# Fitting an antibody to a PucR helix-turn-helix domain

The site posed a problem of mixed chemistry. A short loop carrying phenylalanine, leucine and histidine lay among helices rich in polar and basic side chains, so a binder had to cover greasy surface while satisfying nearby groups that would otherwise bond to water. The target was the PucR C-terminal helix-turn-helix domain-containing protein from Eubacteriales, and the binder was an antibody Fv. All structures and binding effects described here were computed, not measured.

Target sequence: MDKNLLHTGISFIENDLNISKTSSYLFLHRNTLIYRLEKIKEILGLDIKTFKDAFIFYISIKSYFISKP

Starting antibody: VH: QVQLQESGPGLVKPSETLSLTCAVSGYSISSELFWGWIRQPPGKGLEWIGSIHSSGSTKYNPSLKSRVTISVDTSKNQFSLKLSSVTAADTAVYYCAGDGPYNEPFGNWGQGTLVTVSS VL: QSVLTQPPSVSAAPGQKVTISCSGSSSVTEDDLFSWYQQLPGTAPKLLIYDNNKRPSGIPDRFSGSKSGTSATLGITGLQTGDEADYYCGTALSSGVYVFGGGTKLEIK

In silico complex, binder last:
């Protein structure tokens, strides 16, 4: 998964799963943000617009980078 | 119907500040969309100057960034452009534009206003 | 050096079809969405296509868009003399900077 998708996914979660807040934070059009969230779903099978999948995504990504030296 | 209309002086002297206002009607500028300024020198292509989100957050064309300020006045449903230290190279038709209601990038455009930089 | 590169001009006869290409530089990613704008002589640009392949209300289906990787294509079928215009592609980069292609002049012969 490319760095832009990871950053978008993390930012979306850290902005409370809020499309408008994340759009403003990243300065990305809502449609681009939605397009990237759909690509995350296609690649990982996770719909991070839902809390359960957002939790799985966030924990997995944060744990991976925290465990790296 | 969303309508955008540019206003401001059509003639600006070199080294002065170009100042334009875009009045938005038919839609609230505070509706969490992007609003932008685009210019077109005579006979040339479109150049994005910058955009502002209703939150006040801005992004500018890196080639113009040091000279550009875009601001929003939600009480008047307007946003504005200031371009400082102008030269003849800044002569262009200036358009304001905003996202459409389905977040179409620059789905709505003003008619444009020619600004000439001349001594 | 252009972030989005378009041919300077294309031409076709009335009733024919034409495509206009838009090639993204390394600054464009596969995650970026493309738009297309039509500028008739003496007028402001008008949005034709957004989100790679969607048409705003009022745009006839003879205008179409597609994307492959970091490149976009505008297709126009059933060409009419009123389609003679400049056509620009555009995209927002991940940085939030918006860019337009250099424009393509469509001539109807």
């Amino acid at each position: 998964m490319d760095k832009n998708l990871l950053h978008t996914g993390i930012s979306f979660i850290e902005n409370d799963l809020n499309i408008s807040k994340t759009s403003s934070y990243l300065f990305l059009h809502r449609n681009t943000l939605i397009y990237r969230l759909e690509k995350i779903k296609e690649i990982l099978g996770l719909d991070i617009k839902t809390f359960k999948d957002a939790f799985i995504f966030y924990i997995s990504i944060k744990s991976y980078f925290i465990s790296k030296p | 119907q969303v309508q955008l209309q540019e206003s401001g002086p059509g003639l600006v002297k070199p080294s002065e500040t170009l100042s334009l206002t875009c009045a938005v009607s038919g839609y609230s500028i505070s509706s969490e969309l992007f609003w932008g300024w685009i210019r077109q020198p005579p006979g040339k292509g479109l150049e994005w100057i910058g955009s502002i989100h209703s939150s006040g957050s801005t992004k500018y064309n890196p080639s113009l960034k040091s000279r550009v300020t875009i601001s929003v006045d939600t009480s008047k449903n307007q946003f504005s452009l200031k371009l400082s230290s102008v030269t003849a190279a800044d002569t262009a038709v200036y358009y304001c534009a905003g996202d459409g209601p389905y977040n179409e990038p620059f789905g709505n455009w003003g008619q444009g206003t020619l600004v000439t930089v001349s001594s | 050096q252009s972030v989005l590169t378009q041919p300077p001009s294309v031409s076709a006869a009335p009733g024919q079809k034409v495509t206009i290409s838009c090639s993204g530089s390394s600054s464009v990613t596969e995650d970026d969405l493309f738009s297309w704008y039509q500028q008739l002589p003496g007028t402001a640009p008008k949005l034709l296509i957004y989100d790679n392949n969607k048409r705003p209300s009022g745009i006839p289906d003879r205008f179409s868009g597609s994307k492959s990787g970091t490149s976009a294509t505008l297709g126009i079928t059933g060409l009419q003399t009123g389609d003679e215009a400049d056509y620009y592609c555009g995209t927002a980069l991940s940085s939030g900077v918006y860019v337009f292609g250099g424009g393509t002049k469509l001539e109807i012969k």

The prefixes H: and L: mark the antibody's heavy and light chains, and unprefixed residues belong to the target. Numbering is sequential along each chain. Each trial mutated the incumbent, the best design so far, which stayed in place unless beaten.

## Trial 1: H:F34I and H:P105A

With H:F34I and H:P105A, interaction with the target was predicted to be disfavoured. H:Phe34 in CDR-H1 had rested against the loop residues Phe27, Leu28 and His29, and H:Pro105 in CDR-H3 against His29. The variant could not be placed reliably, so poorer coverage of the loop was only a possible cause.

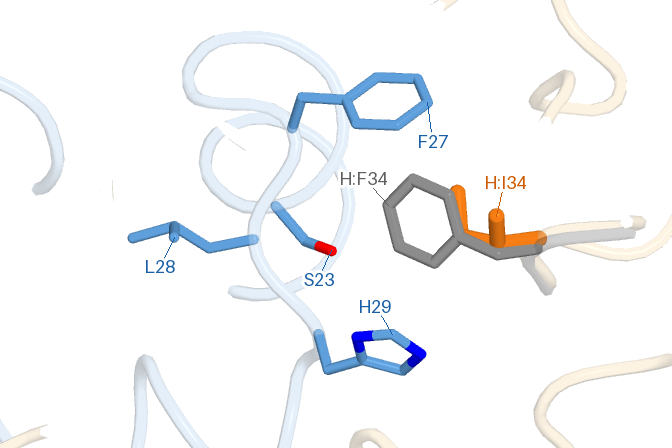
H:F34I laid onto the earlier pose near Phe27, Leu28 and His29, with the old side chain gray, the new one orange and target residues blue. Each close-up shows one of several predicted models, with close polar atoms joined by dashes; the text counts only contacts that most of the models share.

## Trial 2: L:A92Q

Predicted binding after L:A92Q was better than the incumbent's. L:Ala92 in CDR-L3 had only grazed His29. Glutamine lay against Leu28 and hydrogen-bonded to the backbone of Phe27 and His29 and to the histidine side chain. Its longer reach and its amide, both donor and acceptor, probably suited the loop's polar groups. The mutation was kept.

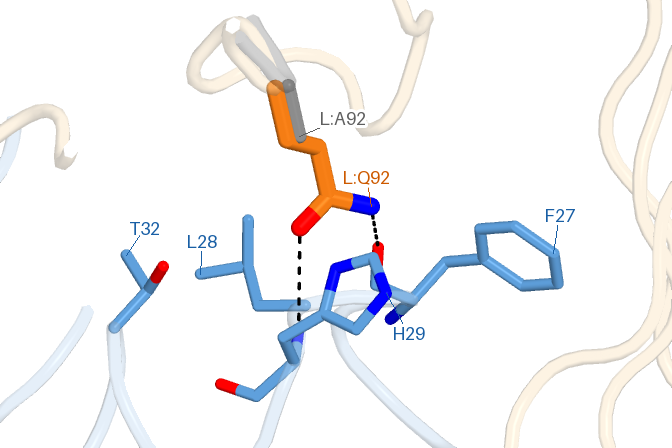
L:A92Q beside Phe27, Leu28, His29 and Thr32.

## Trial 3: L:L33N and L:S94V

The L:L33N, L:S94V mutant was expected to bind far less avidly than the incumbent. L:Leu33 in CDR-L1 had nestled against Asn31, Thr32 and Tyr35, while L:Ser94 in CDR-L3 hydrogen-bonded to Asn4 and Arg36. No dependable pose emerged. Asparagine offered less nonpolar surface and valine lacked a hydroxyl, so either could have been responsible.

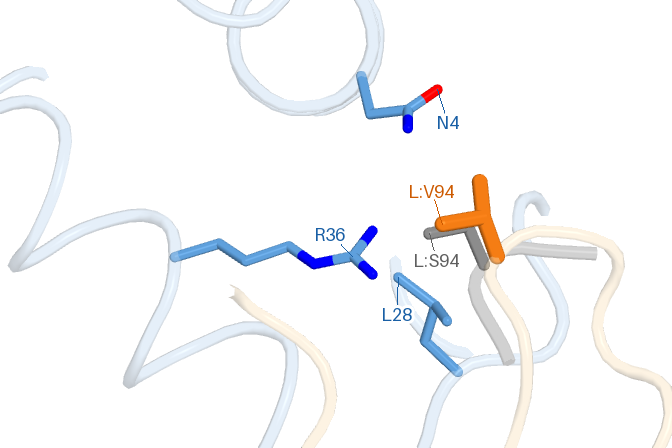
L:S94V near Asn4, Leu28 and Arg36.

## Trial 4: H:S57F and H:Y102K

For H:S57F with H:Y102K, the predicted call was reduced binding. H:Ser57 in CDR-H2 had skimmed Ser24 and Phe27, and phenylalanine settled against Phe27. In CDR-H3, H:Lys102 retained the tyrosine's backbone hydrogen bond to Asn31. L:Gln92 and L:Tyr98 even gained packing against His29, so the contacts did not explain the decline.

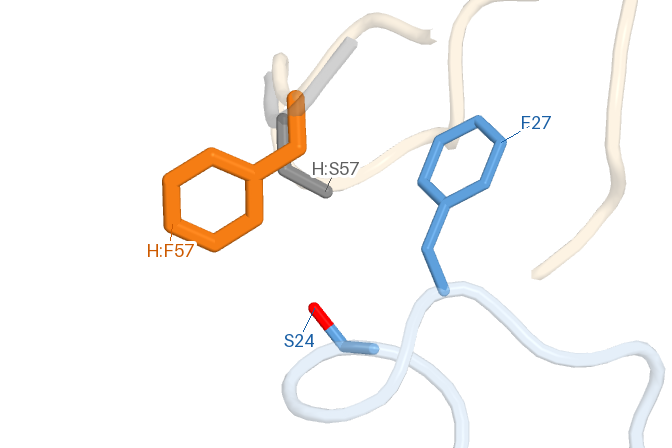
H:S57F with Ser24 and Phe27.

## Trial 5: L:D31E and L:D32W

Under L:D31E and L:D32W, the modelled interaction was disfavoured. In CDR-L1, L:Asp31 had touched Leu5 and Arg36 and formed a salt bridge with Lys39, though it sat near the like-charged Asp2. L:Asp32 had paired with Arg36. The variant's placement was uncertain, but trading that arginine's charge partner for a bulky indole was a plausible cost.

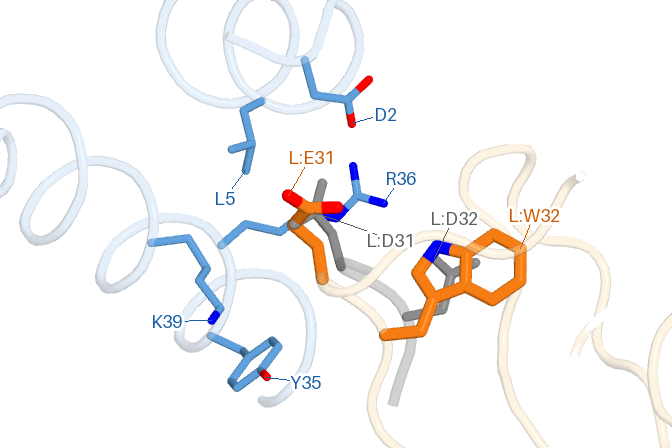
L:D31E and L:D32W among Asp2, Leu5, Tyr35, Arg36 and Lys39.

## Trial 6: H:H53T and L:S94Q

Computed binding after H:H53T and L:S94Q was on par with the incumbent's. H:His53 in CDR-H2 had contacted Ser24 and Phe27. Threonine kept only Phe27, and H:Ser55 lost its hydrogen bond to Ser24. L:Gln94 preserved the serine's bond to Arg36 but leaned on Asn4 instead of bonding to it. These changes may have been minor or offsetting, and neither mutation was kept.

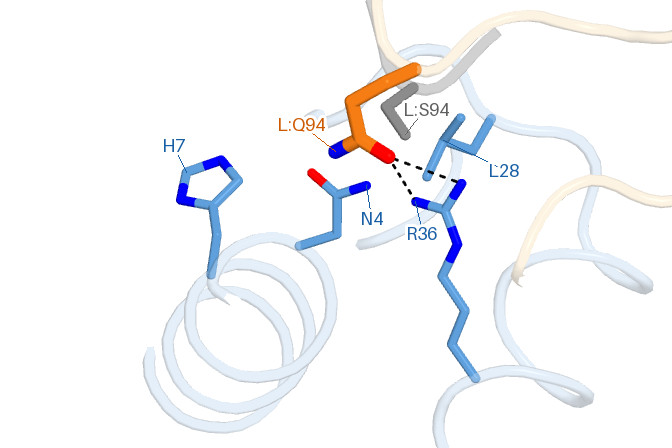
L:S94Q near Asn4, His7, Leu28 and Arg36.

## Trial 7: L:L33R

The L:L33R mutant was predicted to bind far less avidly than the incumbent. Leucine's fit against Asn31, Thr32 and Tyr35 gave way to a complex with no trustworthy pose. This lone mutation tied the loss to one position, suggesting that the patch suited a compact hydrophobic side chain much better than a long, charged one.

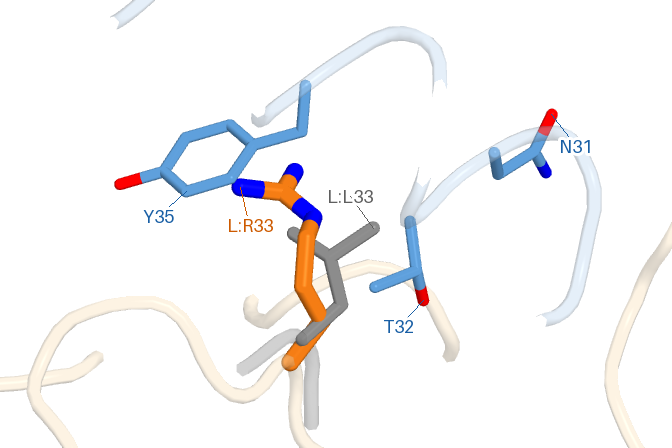
L:L33R beside Asn31, Thr32 and Tyr35.

## Trial 8: L:D31L and L:Q92E

For L:D31L with L:Q92E, the prediction was enhanced binding. L:Leu31 made no persistent contact, giving up the aspartate's packing and Lys39 salt bridge but also removing a negative charge near Asp2. L:Glu92 lost the bond to Phe27's backbone, kept those to His29, added one to Thr32 and lay against Leu28 and His29.

Elsewhere, H:Asp99 and L:Ser94 gained packing, H:Asn103 switched from touching Arg30 to bonding with its backbone, and L:Glu30 lost its backbone bond to Lys39. Relief of repulsion may have helped, but neither mutation could be credited alone. Both were carried forward.

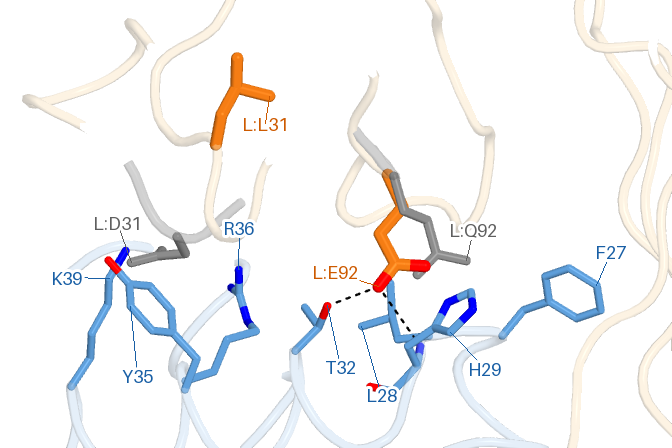
L:Q92E and L:D31L with Phe27, Leu28, His29, Thr32, Arg36 and Lys39.

## Trial 9: H:F34S and H:H53Y

With H:F34S and H:H53Y, interaction was predicted to be strongly disfavoured. H:Phe34 had covered Phe27, Leu28 and His29, and H:His53 had touched Ser24. The variant found no convincing pose. Lost loop coverage, crowding by tyrosine or both could have contributed.

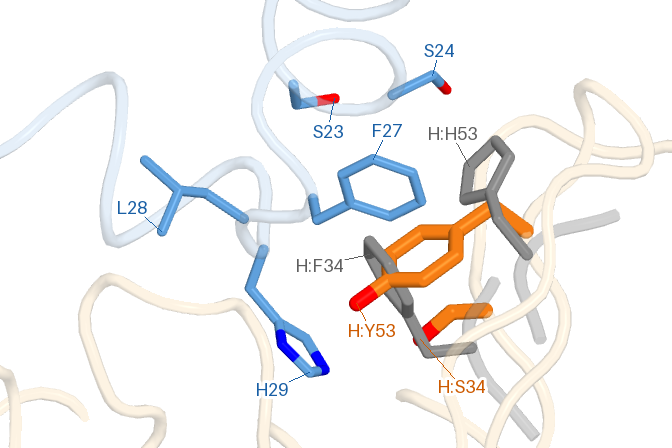
H:F34S and H:H53Y near Ser24, Phe27, Leu28 and His29.

## Trial 10: H:N103R and L:E92Q

Modelled binding after H:N103R and L:E92Q surpassed the incumbent's. H:Asn103 in CDR-H3 had touched His29 and bonded to Arg30's backbone, whereas arginine lay against Arg30 despite their shared charge. The restored L:Gln92 regained the bond to Phe27's backbone and dropped those to Thr32 and the His29 side chain. Both it and H:Asp99 lost packing against His29. The backbone bond or the arginine's broad surface may have outweighed these costs. Both mutations were kept.

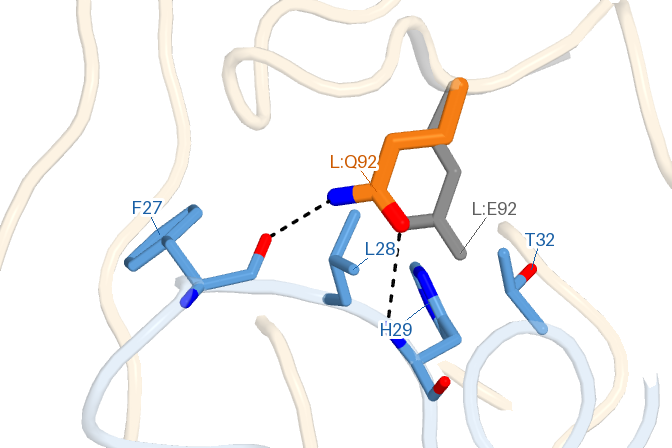
L:E92Q beside Phe27, Leu28, His29 and Thr32.

## Trial 11: H:E32D and H:R103D

The H:E32D, H:R103D mutant was expected to bind less avidly than the incumbent. In CDR-H1, H:Asp32 preserved the glutamate's hydrogen bond to Ser20 and salt bridge with Arg30. H:Asp103 still touched Arg30 and replaced a like-charge pairing with a salt bridge. The contacts looked more attractive and did not account for the result.

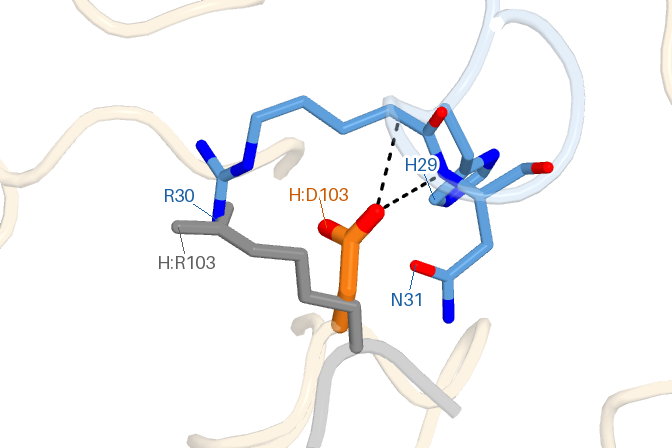
H:R103D with His29, Arg30 and Asn31.

## Trial 12: L:T29N and L:G96R

For L:T29N with L:G96R, the predicted call was greatly reduced binding. L:Thr29 in CDR-L1 had brushed Asp2, and asparagine merely brushed Asp2 and Asn4. L:Gly96 in CDR-L3 had scarcely reached Phe27 and Leu28. Arginine pressed against both and bonded to Leu26's backbone, but approached Arg36. Repulsion or the cost of burying a charge may have overwhelmed the added contacts.

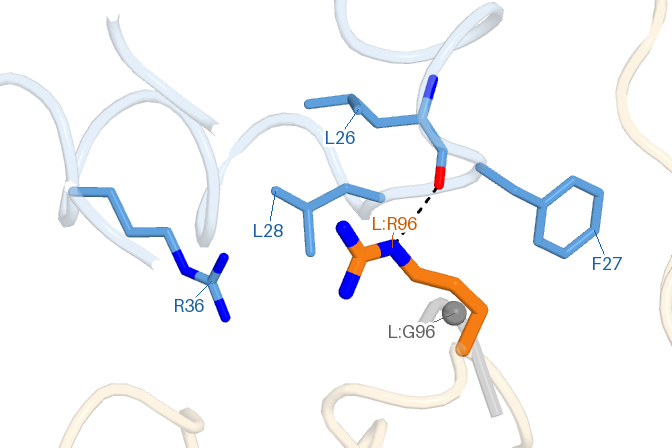
L:G96R among Leu26, Phe27, Leu28 and Arg36.

## Trial 13: H:R103L and L:Q92R

Under H:R103L and L:Q92R, the computed interaction was strongly disfavoured. H:Arg103 had rested on Arg30, and L:Gln92 had bonded to the backbone of Phe27 and His29. No reliable pose remained. An arginine side chain, unlike glutamine or glutamate, could not accept hydrogen bonds from the loop, a possible cause that was inseparable from any effect of H:Leu103.

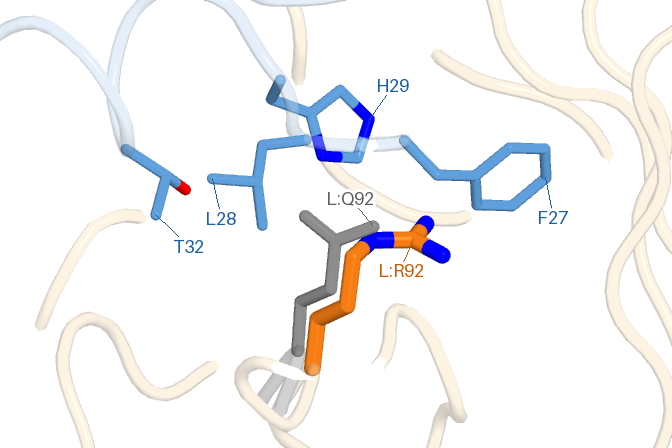
L:Q92R near Phe27, Leu28, His29 and Thr32.

## Trial 14: H:F34N and H:P105Q

Predicted binding after H:F34N and H:P105Q roughly matched the incumbent's. H:Asn34 only skimmed Phe27 and His29, where phenylalanine had covered the loop. H:Gln105 maintained the proline's contact with His29, and the backbone of H:Arg103 gained a bond to Asn31. The aromatic ring thus appeared dispensable here, perhaps through compensation. Neither mutation was retained.

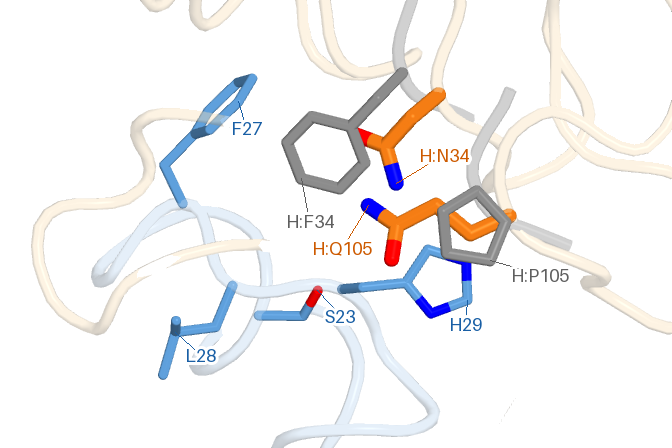
H:F34N and H:P105Q with Ser23, Phe27, Leu28 and His29.

## Trial 15: H:S51R and L:G96K

The H:S51R, L:G96K mutant was predicted to bind far less avidly than the incumbent. H:Ser51 in CDR-H2 had sat against Phe27, with L:Gly96 at the fringe of Phe27 and Leu28. The variant could not be positioned with confidence. As in trial 12, long cationic side chains seemed ill suited to small positions beside these hydrophobic residues.

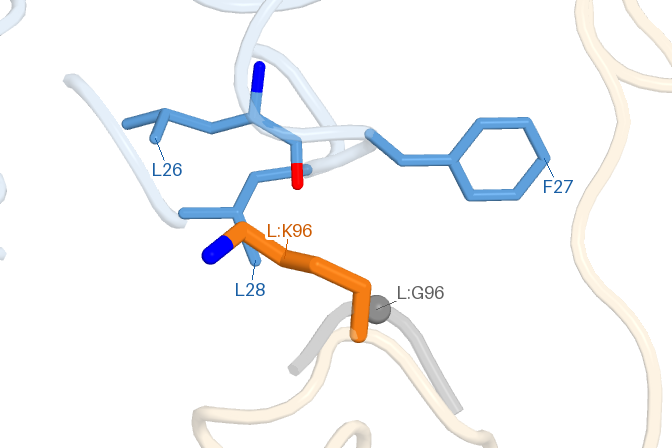
L:G96K laid onto the earlier pose beside Leu26, Phe27 and Leu28.

## Trial 16: H:E32D and L:L33S

For H:E32D with L:L33S, the prediction was sharply reduced binding. The antibody adopted a different pose. H:Asp32 left the glutamate's partners, Ser20 and Arg30, for Thr32 and Arg36, while L:Ser33 met Arg30 instead of Asn31, Thr32 and Tyr35. Since H:E32D had preserved its contacts in trial 11, losing the leucine was the likelier cause.

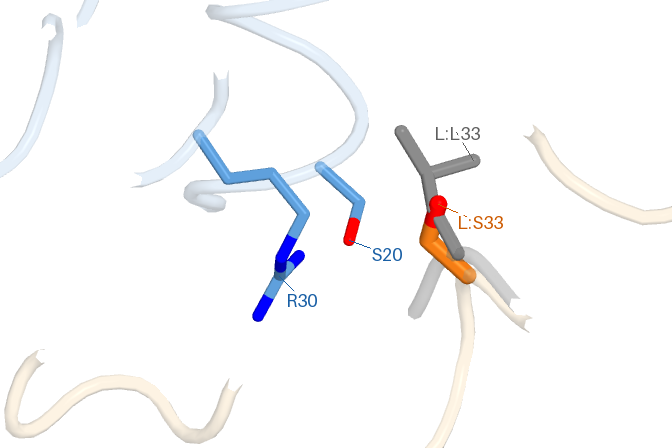
L:L33S near Ser20 and Arg30, with the old binder laid onto the new pose.

## Trial 17: H:D99E and L:S94N

With H:D99E and L:S94N, interaction was predicted to be favoured. In CDR-H3, H:Glu99 kept the aspartate's hydrogen bond to His29 and added packing against it. L:Asn94 retained the serine's contacts with Asn4 and also bonded to Arg36. The backbones of H:Tyr102 and H:Arg103 gained bonds to Asn31, and L:Gln92 closed against His29. Slightly greater reach with similar polarity may have helped at either position. Both mutations were kept.

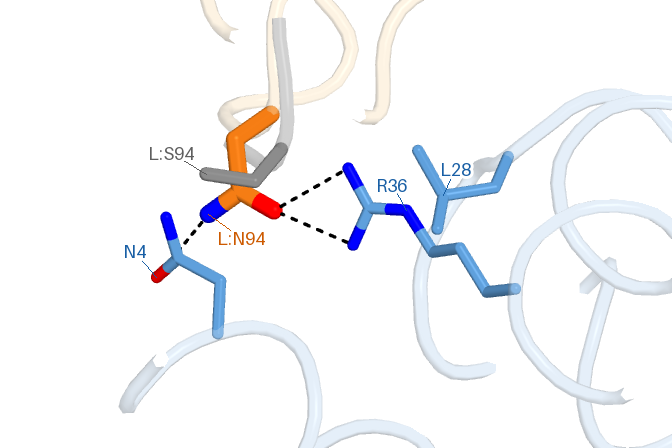
L:S94N beside Asn4, Leu28 and Arg36.

## The final design

The best design came from trial 17 and differed from the start by H:D99E, H:N103R, L:D31L, L:A92Q and L:S94N. Its predicted binding was far better than the starting antibody's, and its interface was modelled with confidence.

Final antibody: VH: QVQLQESGPGLVKPSETLSLTCAVSGYSISSELFWGWIRQPPGKGLEWIGSIHSSGSTKYNPSLKSRVTISVDTSKNQFSLKLSSVTAADTAVYYCAGEGPYREPFGNWGQGTLVTVSS VL: QSVLTQPPSVSAAPGQKVTISCSGSSSVTELDLFSWYQQLPGTAPKLLIYDNNKRPSGIPDRFSGSKSGTSATLGITGLQTGDEADYYCGTQLNSGVYVFGGGTKLEIK

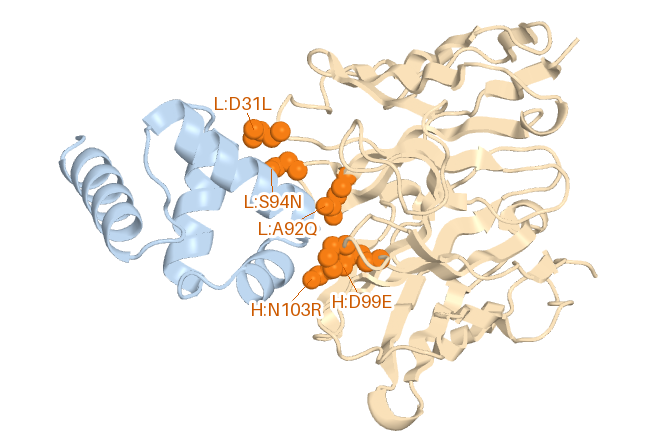
The whole final complex, with the target pale blue, the binder pale orange and side chains that differ from the start as orange spheres.

## What the target wanted

The predictions most clearly favoured hydrophobic L:Leu33 against Asn31, Thr32 and Tyr35, and the amide of L:Gln92 at the loop backbone, each supported by a lone mutation. Paired mutations supported acidic H:Glu99 at His29, polar L:Asn94 at Asn4 and Arg36, long H:Arg103 against Arg30, and uncharged L:Leu31, which finally rested on Asn4, Leu5 and Arg36. L:Asp32 supplied a counter-charge to Arg36, CDR-H2 covered Ser24 and Phe27, and H:Phe34 covered the loop, although asparagine was tolerated there alongside H:Gln105.

The predictions argued against polar or charged replacements for L:Leu33. Less directly, they discouraged long basic side chains in place of L:Gly96, L:Gln92 or H:Ser51, and a bulky aromatic in place of L:Asp32. An added salt bridge or aromatic contact did not ensure a predicted gain, and modest polar extensions toward nearby hydrogen-bonding partners generally fared better.